# Antibody substitutions against ribosomal protein L29

The target is 50S ribosomal protein L29 from Gluconobacter: MMSRELKELETARSEMREVRDFLKRADVKAALSGLNSDALFEVTFRASRSIVRINNVIERQQQLETA

The starting antibody Fv, its chains numbered sequentially and prefixed H: (heavy) and L: (light) to set them apart from the unprefixed target, is: VH: QVQLVQSGAEVKKPGASVKVSCKASGYTFDFGFIHWVRQAPGQGLEWVGWISPDFGNTFYAQKFRGRVTMTRDTSISTAYMELSRLRSDDTAVYYCARLSLTDYSSFLAYWGRGTLVTVSS VL: QAVLTQPPSVSGAPGQRVTISCTGSSSNIGRGYVVHWYQQLPGTAPKLLIYGNNERPSGVPDRFSGSKSGTSASLAITGLQAEDEADYYCQSSDRNERISVFGGGTQLTVL

A model of the two together, with the target as the first chain:
């Protein structure tokens, strides 16, 4: 039912959500902000963007595989 | 269904501040970014900035830096924009929007109905 | 502010084809960032019309189409109808996709 491509994309999305959840921990935010707040901004911005992009590709692939 | 419900119209005097709210419903796991865009009467769209609801970080257009503050309360899915030291040329409809910064997603492009802020001199 | 350049106005008769240009730069459209198009009817909030350069959301007729080439994008409307009379805005990203940039808007008049 699920293609190899879709399984890989879902794994990538799951891994990026784990990165996001790690960055949202209060202790991680405090540590990274204390070192370089611009770096924290960039990493959190790009993590959020990557999850959205992967999810969009998953949705397109799901539509193609169920058609 | 994603909806962005904004607070009601405001009338302010020059020098005052205004705080506009934007409540999201149909909540998803990663919210997207909430953008604020304004439109003065008879003019085009002007981007004010955005807030990331997940992290609370912000990015403001240079024109508004020092006068705008964007915040959010994740417990009620609400974003806020506060503009201080108002002048008559701040009179505009202020929209909150989930604009796509990503390449291929229509689900991130929702607009509130706008909040008219009138600054009368 | 950041700049995508659109003609201030365009016009066409019912049934005709019109195009609206959106000219950017190497820091936005020319960097490969996608273009979105919004329709704003009088007295209403903007509404998504085209996303990802050329995709139509559900409910948008296929007579609306978008394209992108180099540093420019274009919205085409075929079979022009009276209800297409509106303002149209292009939008893209700038500076590592952190900044949202809008075109100045194009007022479409149906003759």
């Amino acid at each position: 039912m699920m293609s190899r491509e879709l399984k890989e994309l879902e794994t990538a999305r799951s891994e990026m959500r784990e990165v996001r959840d790690f960055l949202k921990r209060a202790d991680v935010k405090a540590a990274l902000s204390g070192l370089n707040s611009d770096a924290l901004f960039e990493v959190t911005f790009r993590a959020s963007r990557s999850i959205v992009r992967i999810n969009n590709v998953i949705e397109r692939q799901q539509q193609l595989e169920t058609a | 269904q994603v909806q962005l419900v904004q607070s009601g119209a405001e009338v302010k005097k020059p020098g005052a501040s205004v705080k506009v709210s934007c409540k999201a419903s149909g909540y998803t796991f990663d919210f997207g970014f909430i953008h604020w865009v304004r439109q003065a009467p008879g003019q085009g769209l002007e981007w004010v900035g955005w807030i990331s609801p997940d992290f609370g970080n912000t990015f403001y257009a240079q024109k508004f830096r020092g006068r705008v503050t964007m915040t959010r309360d994740t417990s009620i899915s609400t974003a806020y924009m506060e503009l201080s030291r108002l002048r008559s040329d701040d009179t505009a409809v202020y929209y909150c929007a989930r604009l796509s910064l990503t390449d291929y997603s229509s689900f991130l492009a929702y607009w509130g109905r706008g909040t008219l802020v009138t600054v009368s001199s | 502010q950041a700049v995508l350049t659109q003609p201030p106005s365009v016009s066409g008769a019912p049934g005709q084809r019109v195009t609206i240009s959106c000219t950017g730069s190497s820091s936005n459209i020319g960097r490969g960032y996608v273009v979105h198009w919004y329709q704003q009817l009088p007295g209403t909030a903007p509404k998504l019309l085209i996303y990802g350069n050329n995709e139509r959301p559900s409910g948008v007729p296929d007579r609306f189409s978008g394209s992108k080439s180099g540093t420019s994008a274009s919205l085409a409307i075929t079979g022009l109808q009276a209800e297409d009379e509106a303002d149209y805005y292009c939008q893209s990203s700038d500076r590592n996709e952190r900044i949202s940039v809008f075109g100045g808007g194009t007022q479409l008049t149906v003759l």

Every structure and binding outcome described here is a computed prediction, not a measurement.

## The binder's loops along the target helices

Problem: Round 1 pairs H:F59L with H:S105R. H:F59 only grazes the target's F41, and H:S105 has no steady partner. What happens when such peripheral residues change?

Solution: The variant is predicted to bind worse, and the starting design remains the incumbent, the best so far. The variant cannot be placed on the target with confidence, so its contacts offer no explanation.

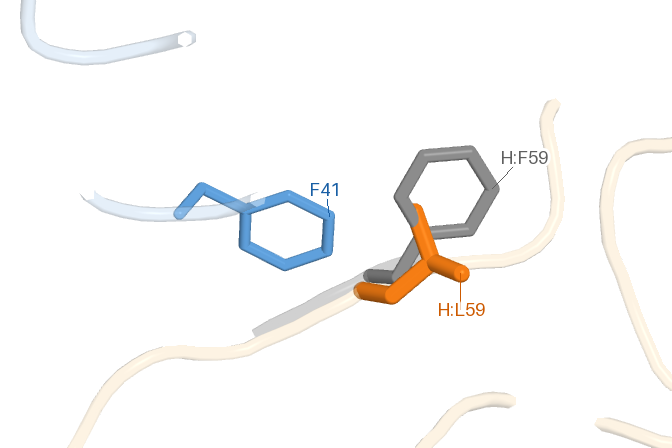
H:F59L beside target F41, overlaid on the incumbent's pose, with the old side chain gray, the new one orange and target residues blue. These views use one predicted model apiece and draw its polar contacts as dashes; only those that persist from model to model count as bonds in the text.

Problem: H:F33, in CDR-H1, rests against F45, S48 and R49, while L:E55 just reaches R60. How does round 2 fare with H:F33R and L:E55L?

Solution: It scores below the incumbent and yields no reliable pose. Arginine would bring positive charge close to R49, a plausible cost, though this pair alone cannot assign the blame.

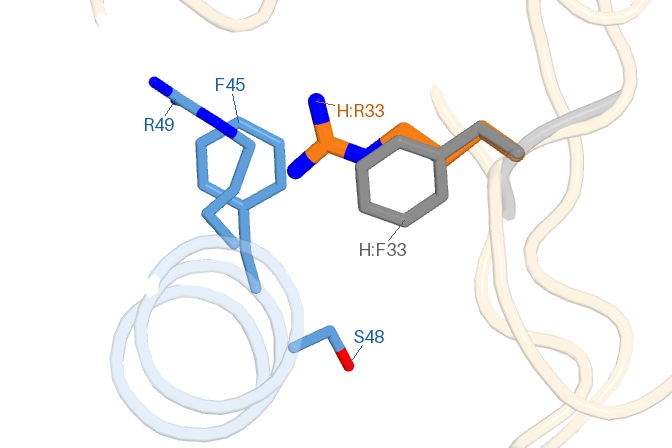
H:F33R overlaid on the incumbent's pose, with target F45, S48 and R49.

Problem: In CDR-H3, H:D103 forms a salt bridge with R53, and H:Y104 brushes N56. What follows from H:D103I and H:Y104T in round 3?

Solution: The pair is predicted to diminish binding. The new contacts are uncertain, but isoleucine cannot form a salt bridge, so losing the charge that faces R53 may contribute.

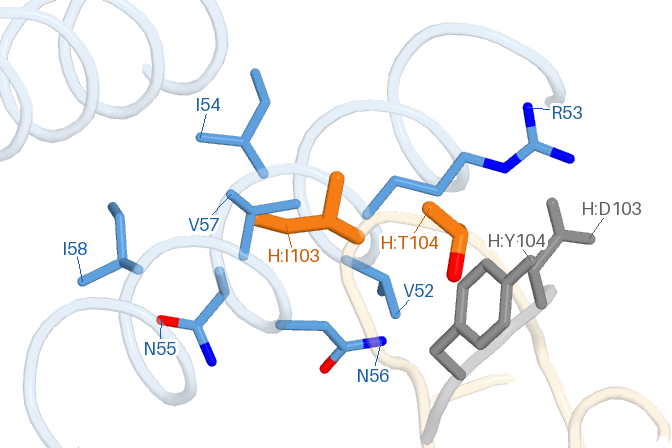
H:D103I and H:Y104T overlaid on the incumbent's pose, along target V52 through I58.

Problem: Round 4 introduces tyrosines through H:D30Y and H:L108Y. H:D30 lightly touches R20 and V52, and H:L108 makes no lasting contact. How are the larger rings received?

Solution: This variant is a poorer predicted binder, with no dependable placement. Added bulk or the loss of an acid near R20 could be responsible.

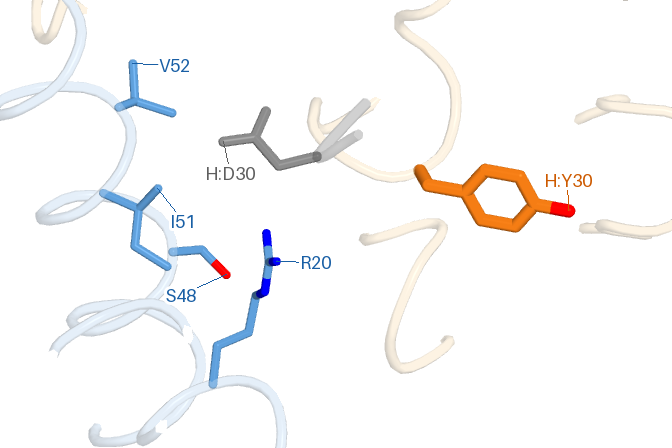
H:D30Y overlaid on the incumbent's pose, near target R20, S48, I51 and V52.

Problem: Round 5 makes H:F33N alone. What does a small amide do in place of the ring that lies against F45, S48 and R49?

Solution: The substitution is predicted to be deleterious. No trustworthy pose emerges, but asparagine probably offers too little nonpolar surface to cover F45 and the hydrocarbon stem of R49.

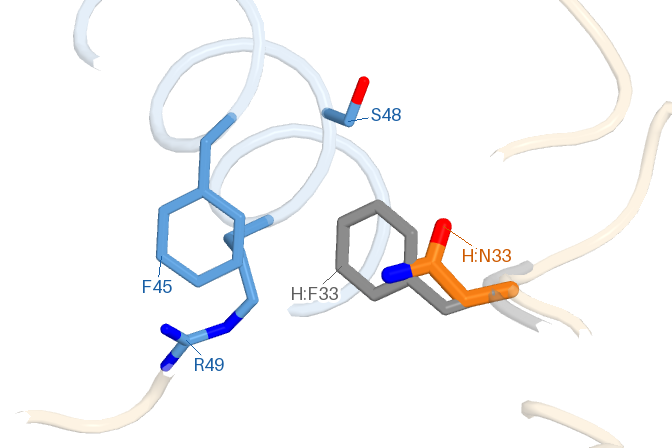
H:F33N overlaid on the incumbent's pose, facing target F45, S48 and R49.

## CDR-L3 and the surface around F45

Problem: L:R98 lies against F41 and F45 and forms a salt bridge with E42, while H:Y104 skims N56. Round 6 makes the conservative substitutions L:R98K and H:Y104F. Do they register?

Solution: They do: the variant scores below the incumbent, and its pose is unresolved. Lysine keeps the charge but lacks arginine's flat guanidinium group, which may suit the neighboring rings. The missing tyrosine hydroxyl could also matter.

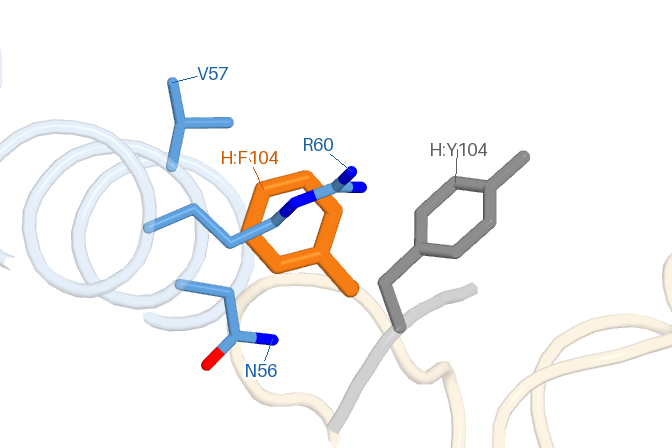
H:Y104F overlaid on the incumbent's pose, near target N56, V57 and R60.

Problem: L:E97 leans on R49 and forms salt bridges with R49 and R53. What is the effect of L:E97H in round 7?

Solution: It is predicted to diminish binding. The histidine's contacts cannot be established, but a mostly uncharged ring is probably a poor replacement for a carboxylate between arginines.

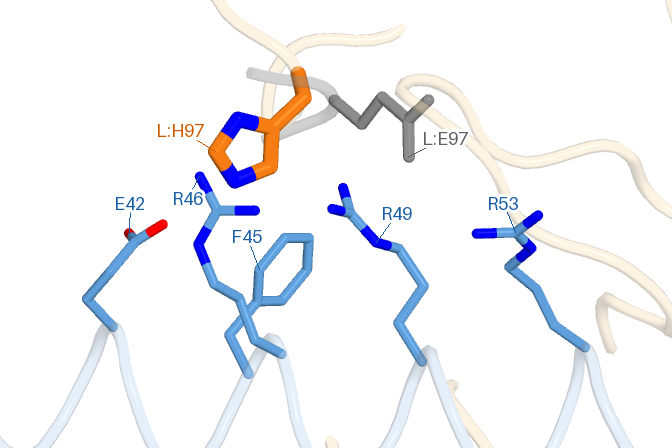
L:E97H with target E42, F45, R46, R49 and R53.

Problem: Round 8 combines H:F55N with L:R98Y. H:F55 nestles among R20, L23, K24 and T44, and L:R98 engages F41, E42 and F45. How does removing one ring and adding another turn out?

Solution: The result is a poorer predicted binder that lacks a convincing pose. Less packing around L23 and loss of the charge opposite E42 are both reasonable explanations, and the pair does not separate them.

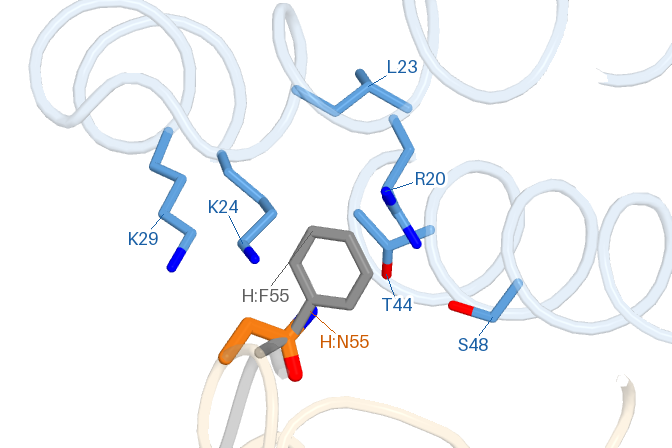
H:F55N overlaid on the incumbent's pose, with target residues including R20, L23, K24 and T44.

Problem: Round 9 makes H:F33R with the light chain unchanged. What does arginine alone do where phenylalanine meets F45, S48 and R49?

Solution: The variant is predicted to bind worse, again without a reliable placement. H:F33R could therefore account for round 2, leaving the effect of L:E55L unknown. Since asparagine also falls short, this site seems to prefer a nonpolar ring.

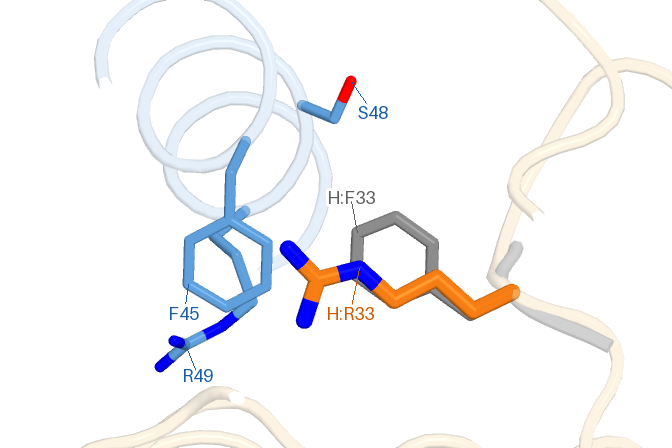
H:F33R as a single substitution, overlaid on the incumbent's pose beside target F45, S48 and R49.

## The heavy-chain loops at T44, R53 and R17

Problem: H:N57 in CDR-H2 sits against F41, and H:L101 in CDR-H3 makes glancing contact with R49. What comes of H:N57I and H:L101Y in round 10?

Solution: Together they are predicted to boost binding, and both carry forward in the new incumbent. H:I57 packs against T44 and F45. H:Y101 lies along R49, V52 and R53 and makes a backbone hydrogen bond with N56. Broader packing may explain the gain, although neither substitution can be credited separately.

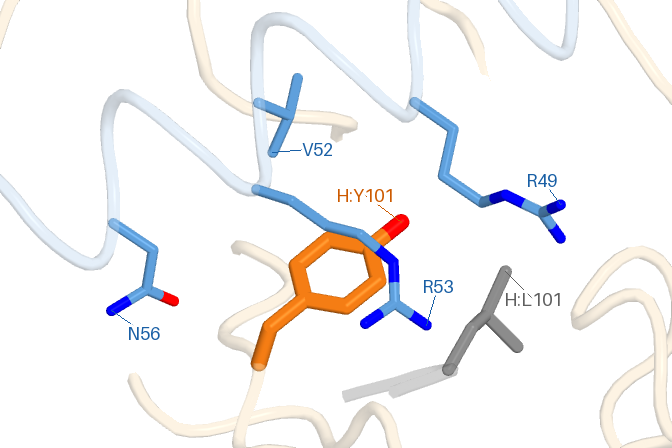
H:L101Y with target R49, V52, R53 and N56, the earlier binder overlaid on the new pose.

Problem: In CDR-H1, H:F31 presses against R13, R17, I51 and N55. Round 11 exchanges its ring for a short acid through H:F31D. Which does this patch prefer?

Solution: The aspartate variant is predicted to bind far better and becomes the incumbent. H:D31 forms salt bridges with R17 and R20, hydrogen bonds to N55 and still touches I51. Next door, H:D30 gains a backbone hydrogen bond with R20 and a salt bridge with K24. Meanwhile H:D54 loses its backbone hydrogen bond with K24, and H:F55 leaves S48. The likely lesson is that this basic patch rewards a complementary charge more than aromatic packing.

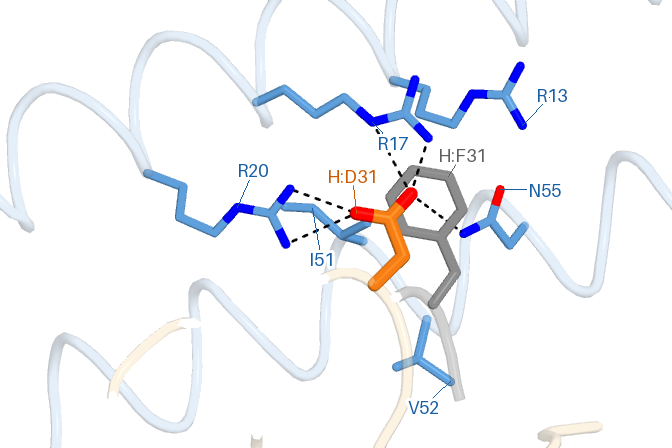
H:F31D among target R13, R17, R20, I51, V52 and N55.

Problem: Round 12 tries H:D31Y and H:I57L. In the incumbent, H:D31 pairs with R17 and R20 and contacts I51 and N55, while H:I57 touches F41, T44 and F45. Where does the variant rank?

Solution: It scores below the incumbent. H:Y31 packs against R13, R17, I51 and N55 and hydrogen bonds to R17, while H:L57 keeps isoleucine's partners. H:D30 trades its K24 salt bridge and R20 backbone hydrogen bond for a salt bridge with R20, which H:D54 loses. The missing charge at H:31 is the likelier cause, consistent with round 11, though it is not isolated here.

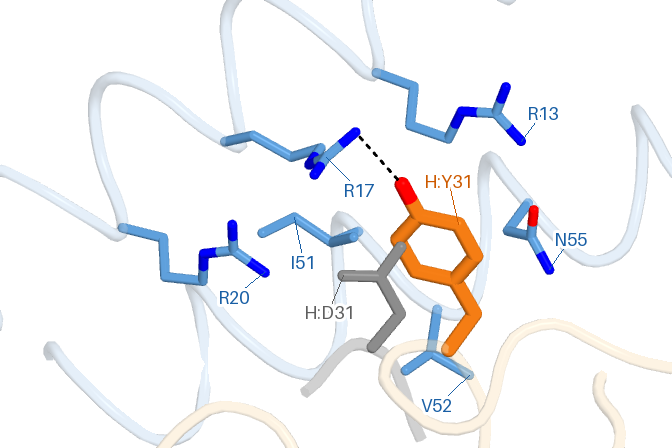
H:D31Y among target R13, R17, R20, I51, V52 and N55.

Problem: H:D30 has a backbone hydrogen bond with R20 and a salt bridge with K24, and H:Y101 spans R49, V52, R53 and N56. What do H:D30T and H:Y101L do in round 13?

Solution: The combination is predicted to be deleterious. H:T30 keeps the backbone hydrogen bond but loses the salt bridge, and H:L101 scarcely reaches F45. Elsewhere in CDR-H3, H:Y104, H:F107 and H:L108 gain contacts with V57, R60 and N56, respectively. These apparently do not offset what is given up.

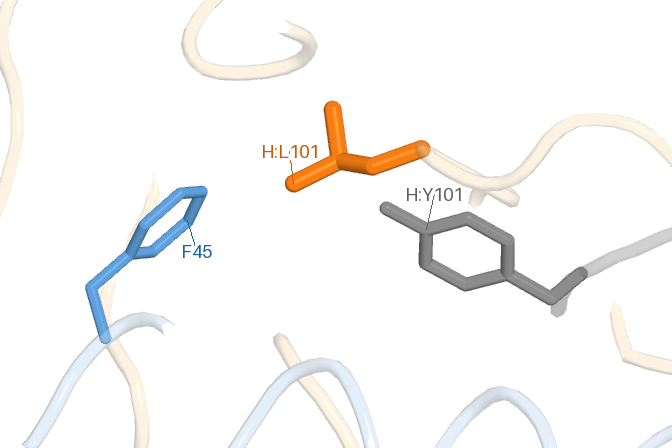
H:Y101L with target F45, the incumbent overlaid on the new pose.

Problem: Round 14 couples H:Y101L with H:I57N, returning both positions to their starting residues. H:Y101 covers R49, V52, R53 and N56, and H:I57 covers F41, T44 and F45. How does this compare with the incumbent?

Solution: It scores above the incumbent and replaces it, retaining H:D31. H:N57 touches F41 and hydrogen bonds to T44, H:L101 has no stable contact, and H:F107 picks up E59. The contacts do not readily explain why the preference of round 10 reverses, but it appears to depend on the residue at H:31. Because H:Y101L is tolerated here, suspicion for round 13 leans toward H:D30T.

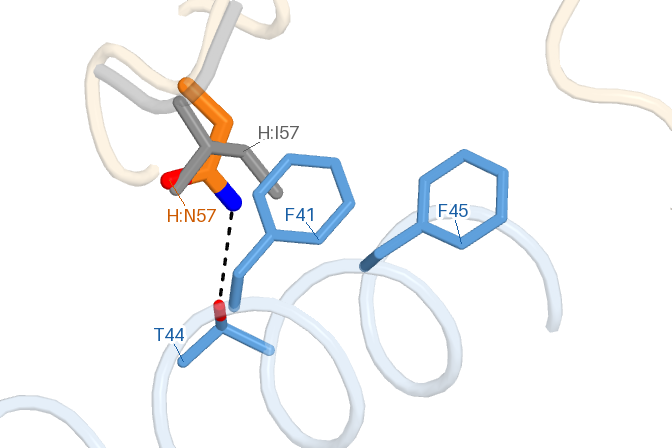
H:I57N beside target F41, T44 and F45.

## CDR-H3 near E59 and R60, and the aromatic contacts

Problem: H:S106 sits against R60. What happens when round 15 puts proline into this loop with H:S106P?

Solution: The variant is predicted to bind far worse. The binder shifts on the target, and H:P106 meets R49. H:D30 loses its salt bridge with K24, and H:F33 loses R49 and V52. Proline restricts the backbone, so it may reshape CDR-H3 and unsettle contacts well beyond its own position.

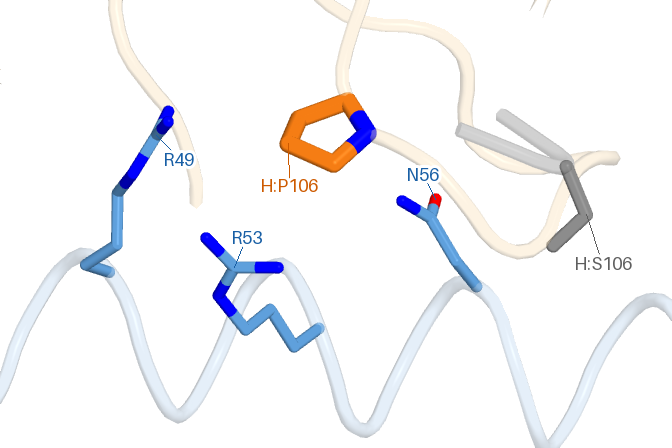
H:S106P with target R49, R53 and N56, the incumbent overlaid on the new pose.

Problem: The heavy chain's H:R98, at the base of CDR-H3, makes only faint contact with E59. How much does H:R98H matter in round 16?

Solution: It scores far below the incumbent, and no credible pose is found. So slight a contact does not explain so large a drop. Arginine at this position often supports the loop's conformation in antibodies, and it may do so here.

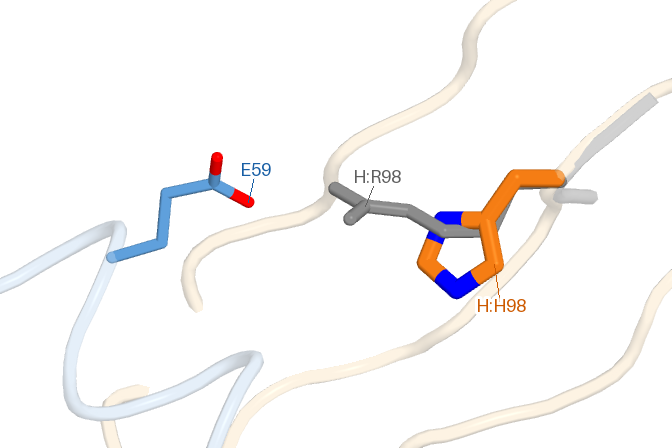
H:R98H overlaid on the incumbent's pose, near target E59.

Problem: H:F33 lies against F45, S48, R49 and V52, and H:F55 against R20, L23, K24 and T44. How do H:F33H and H:F55R fare in round 17?

Solution: This is a far poorer predicted binder, and its placement is uncertain. Histidine is smaller and more polar than phenylalanine, while arginine would put positive charge beside R20 and K24. Either or both could be responsible.

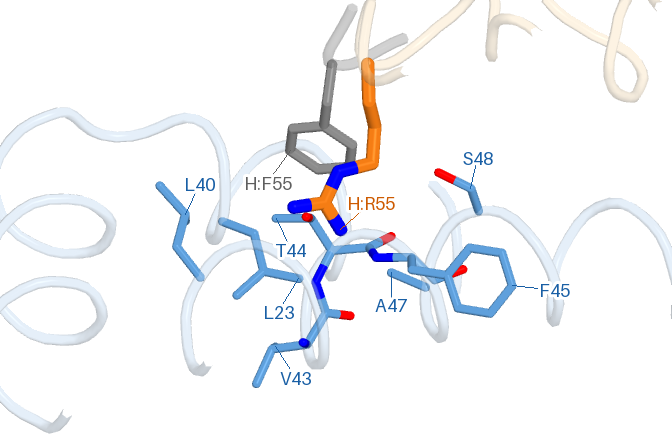
H:F55R overlaid on the incumbent's pose, with target residues including L23, T44, F45 and S48.

## The whole interface

The best design is the incumbent from round 14, which differs from the start only by H:F31D and is predicted to bind far better: VH: QVQLVQSGAEVKKPGASVKVSCKASGYTFDDGFIHWVRQAPGQGLEWVGWISPDFGNTFYAQKFRGRVTMTRDTSISTAYMELSRLRSDDTAVYYCARLSLTDYSSFLAYWGRGTLVTVSS VL: QAVLTQPPSVSGAPGQRVTISCTGSSSNIGRGYVVHWYQQLPGTAPKLLIYGNNERPSGVPDRFSGSKSGTSASLAITGLQAEDEADYYCQSSDRNERISVFGGGTQLTVL

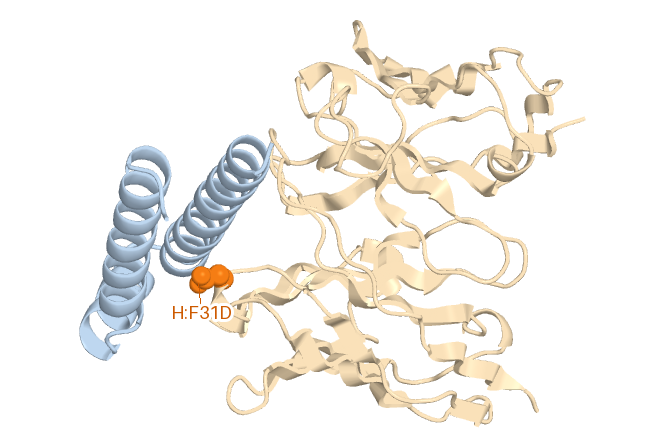
The final complex, with the target pale blue, the binder pale orange and the H:F31D side chain as orange spheres.

The predictions favor acids facing this target's basic residues. The clearest case is H:D31 against R17 and R20, followed by L:E97 against R49 and R53. H:D30 pairs with K24 and H:D54 with R20, though neither is tested alone. The target's acidic E42 takes the opposite charge from L:R98.

Around F45 and L23, the predictions favor aromatic packing. H:F33 covers F45, S48, R49 and V52, and H:F55 fits among R20, L23, K24 and T44, with the evidence firmer for H:F33. H:W50, never varied, rests on F41 and F45. Small polar side chains complete the modelled surface, with H:S52 hydrogen bonding to S48 and H:N57 to T44, although the preferred pair at H:57 and H:101 depends on the rest of the design.

The predictions disfavor rings at H:31, polar or positive replacements for the phenylalanines at H:33 and H:55, and loss of the acid at L:97. They also favor keeping H:R98 and avoiding proline at H:106, since CDR-H3 residues with modest contacts may still hold the binder in position.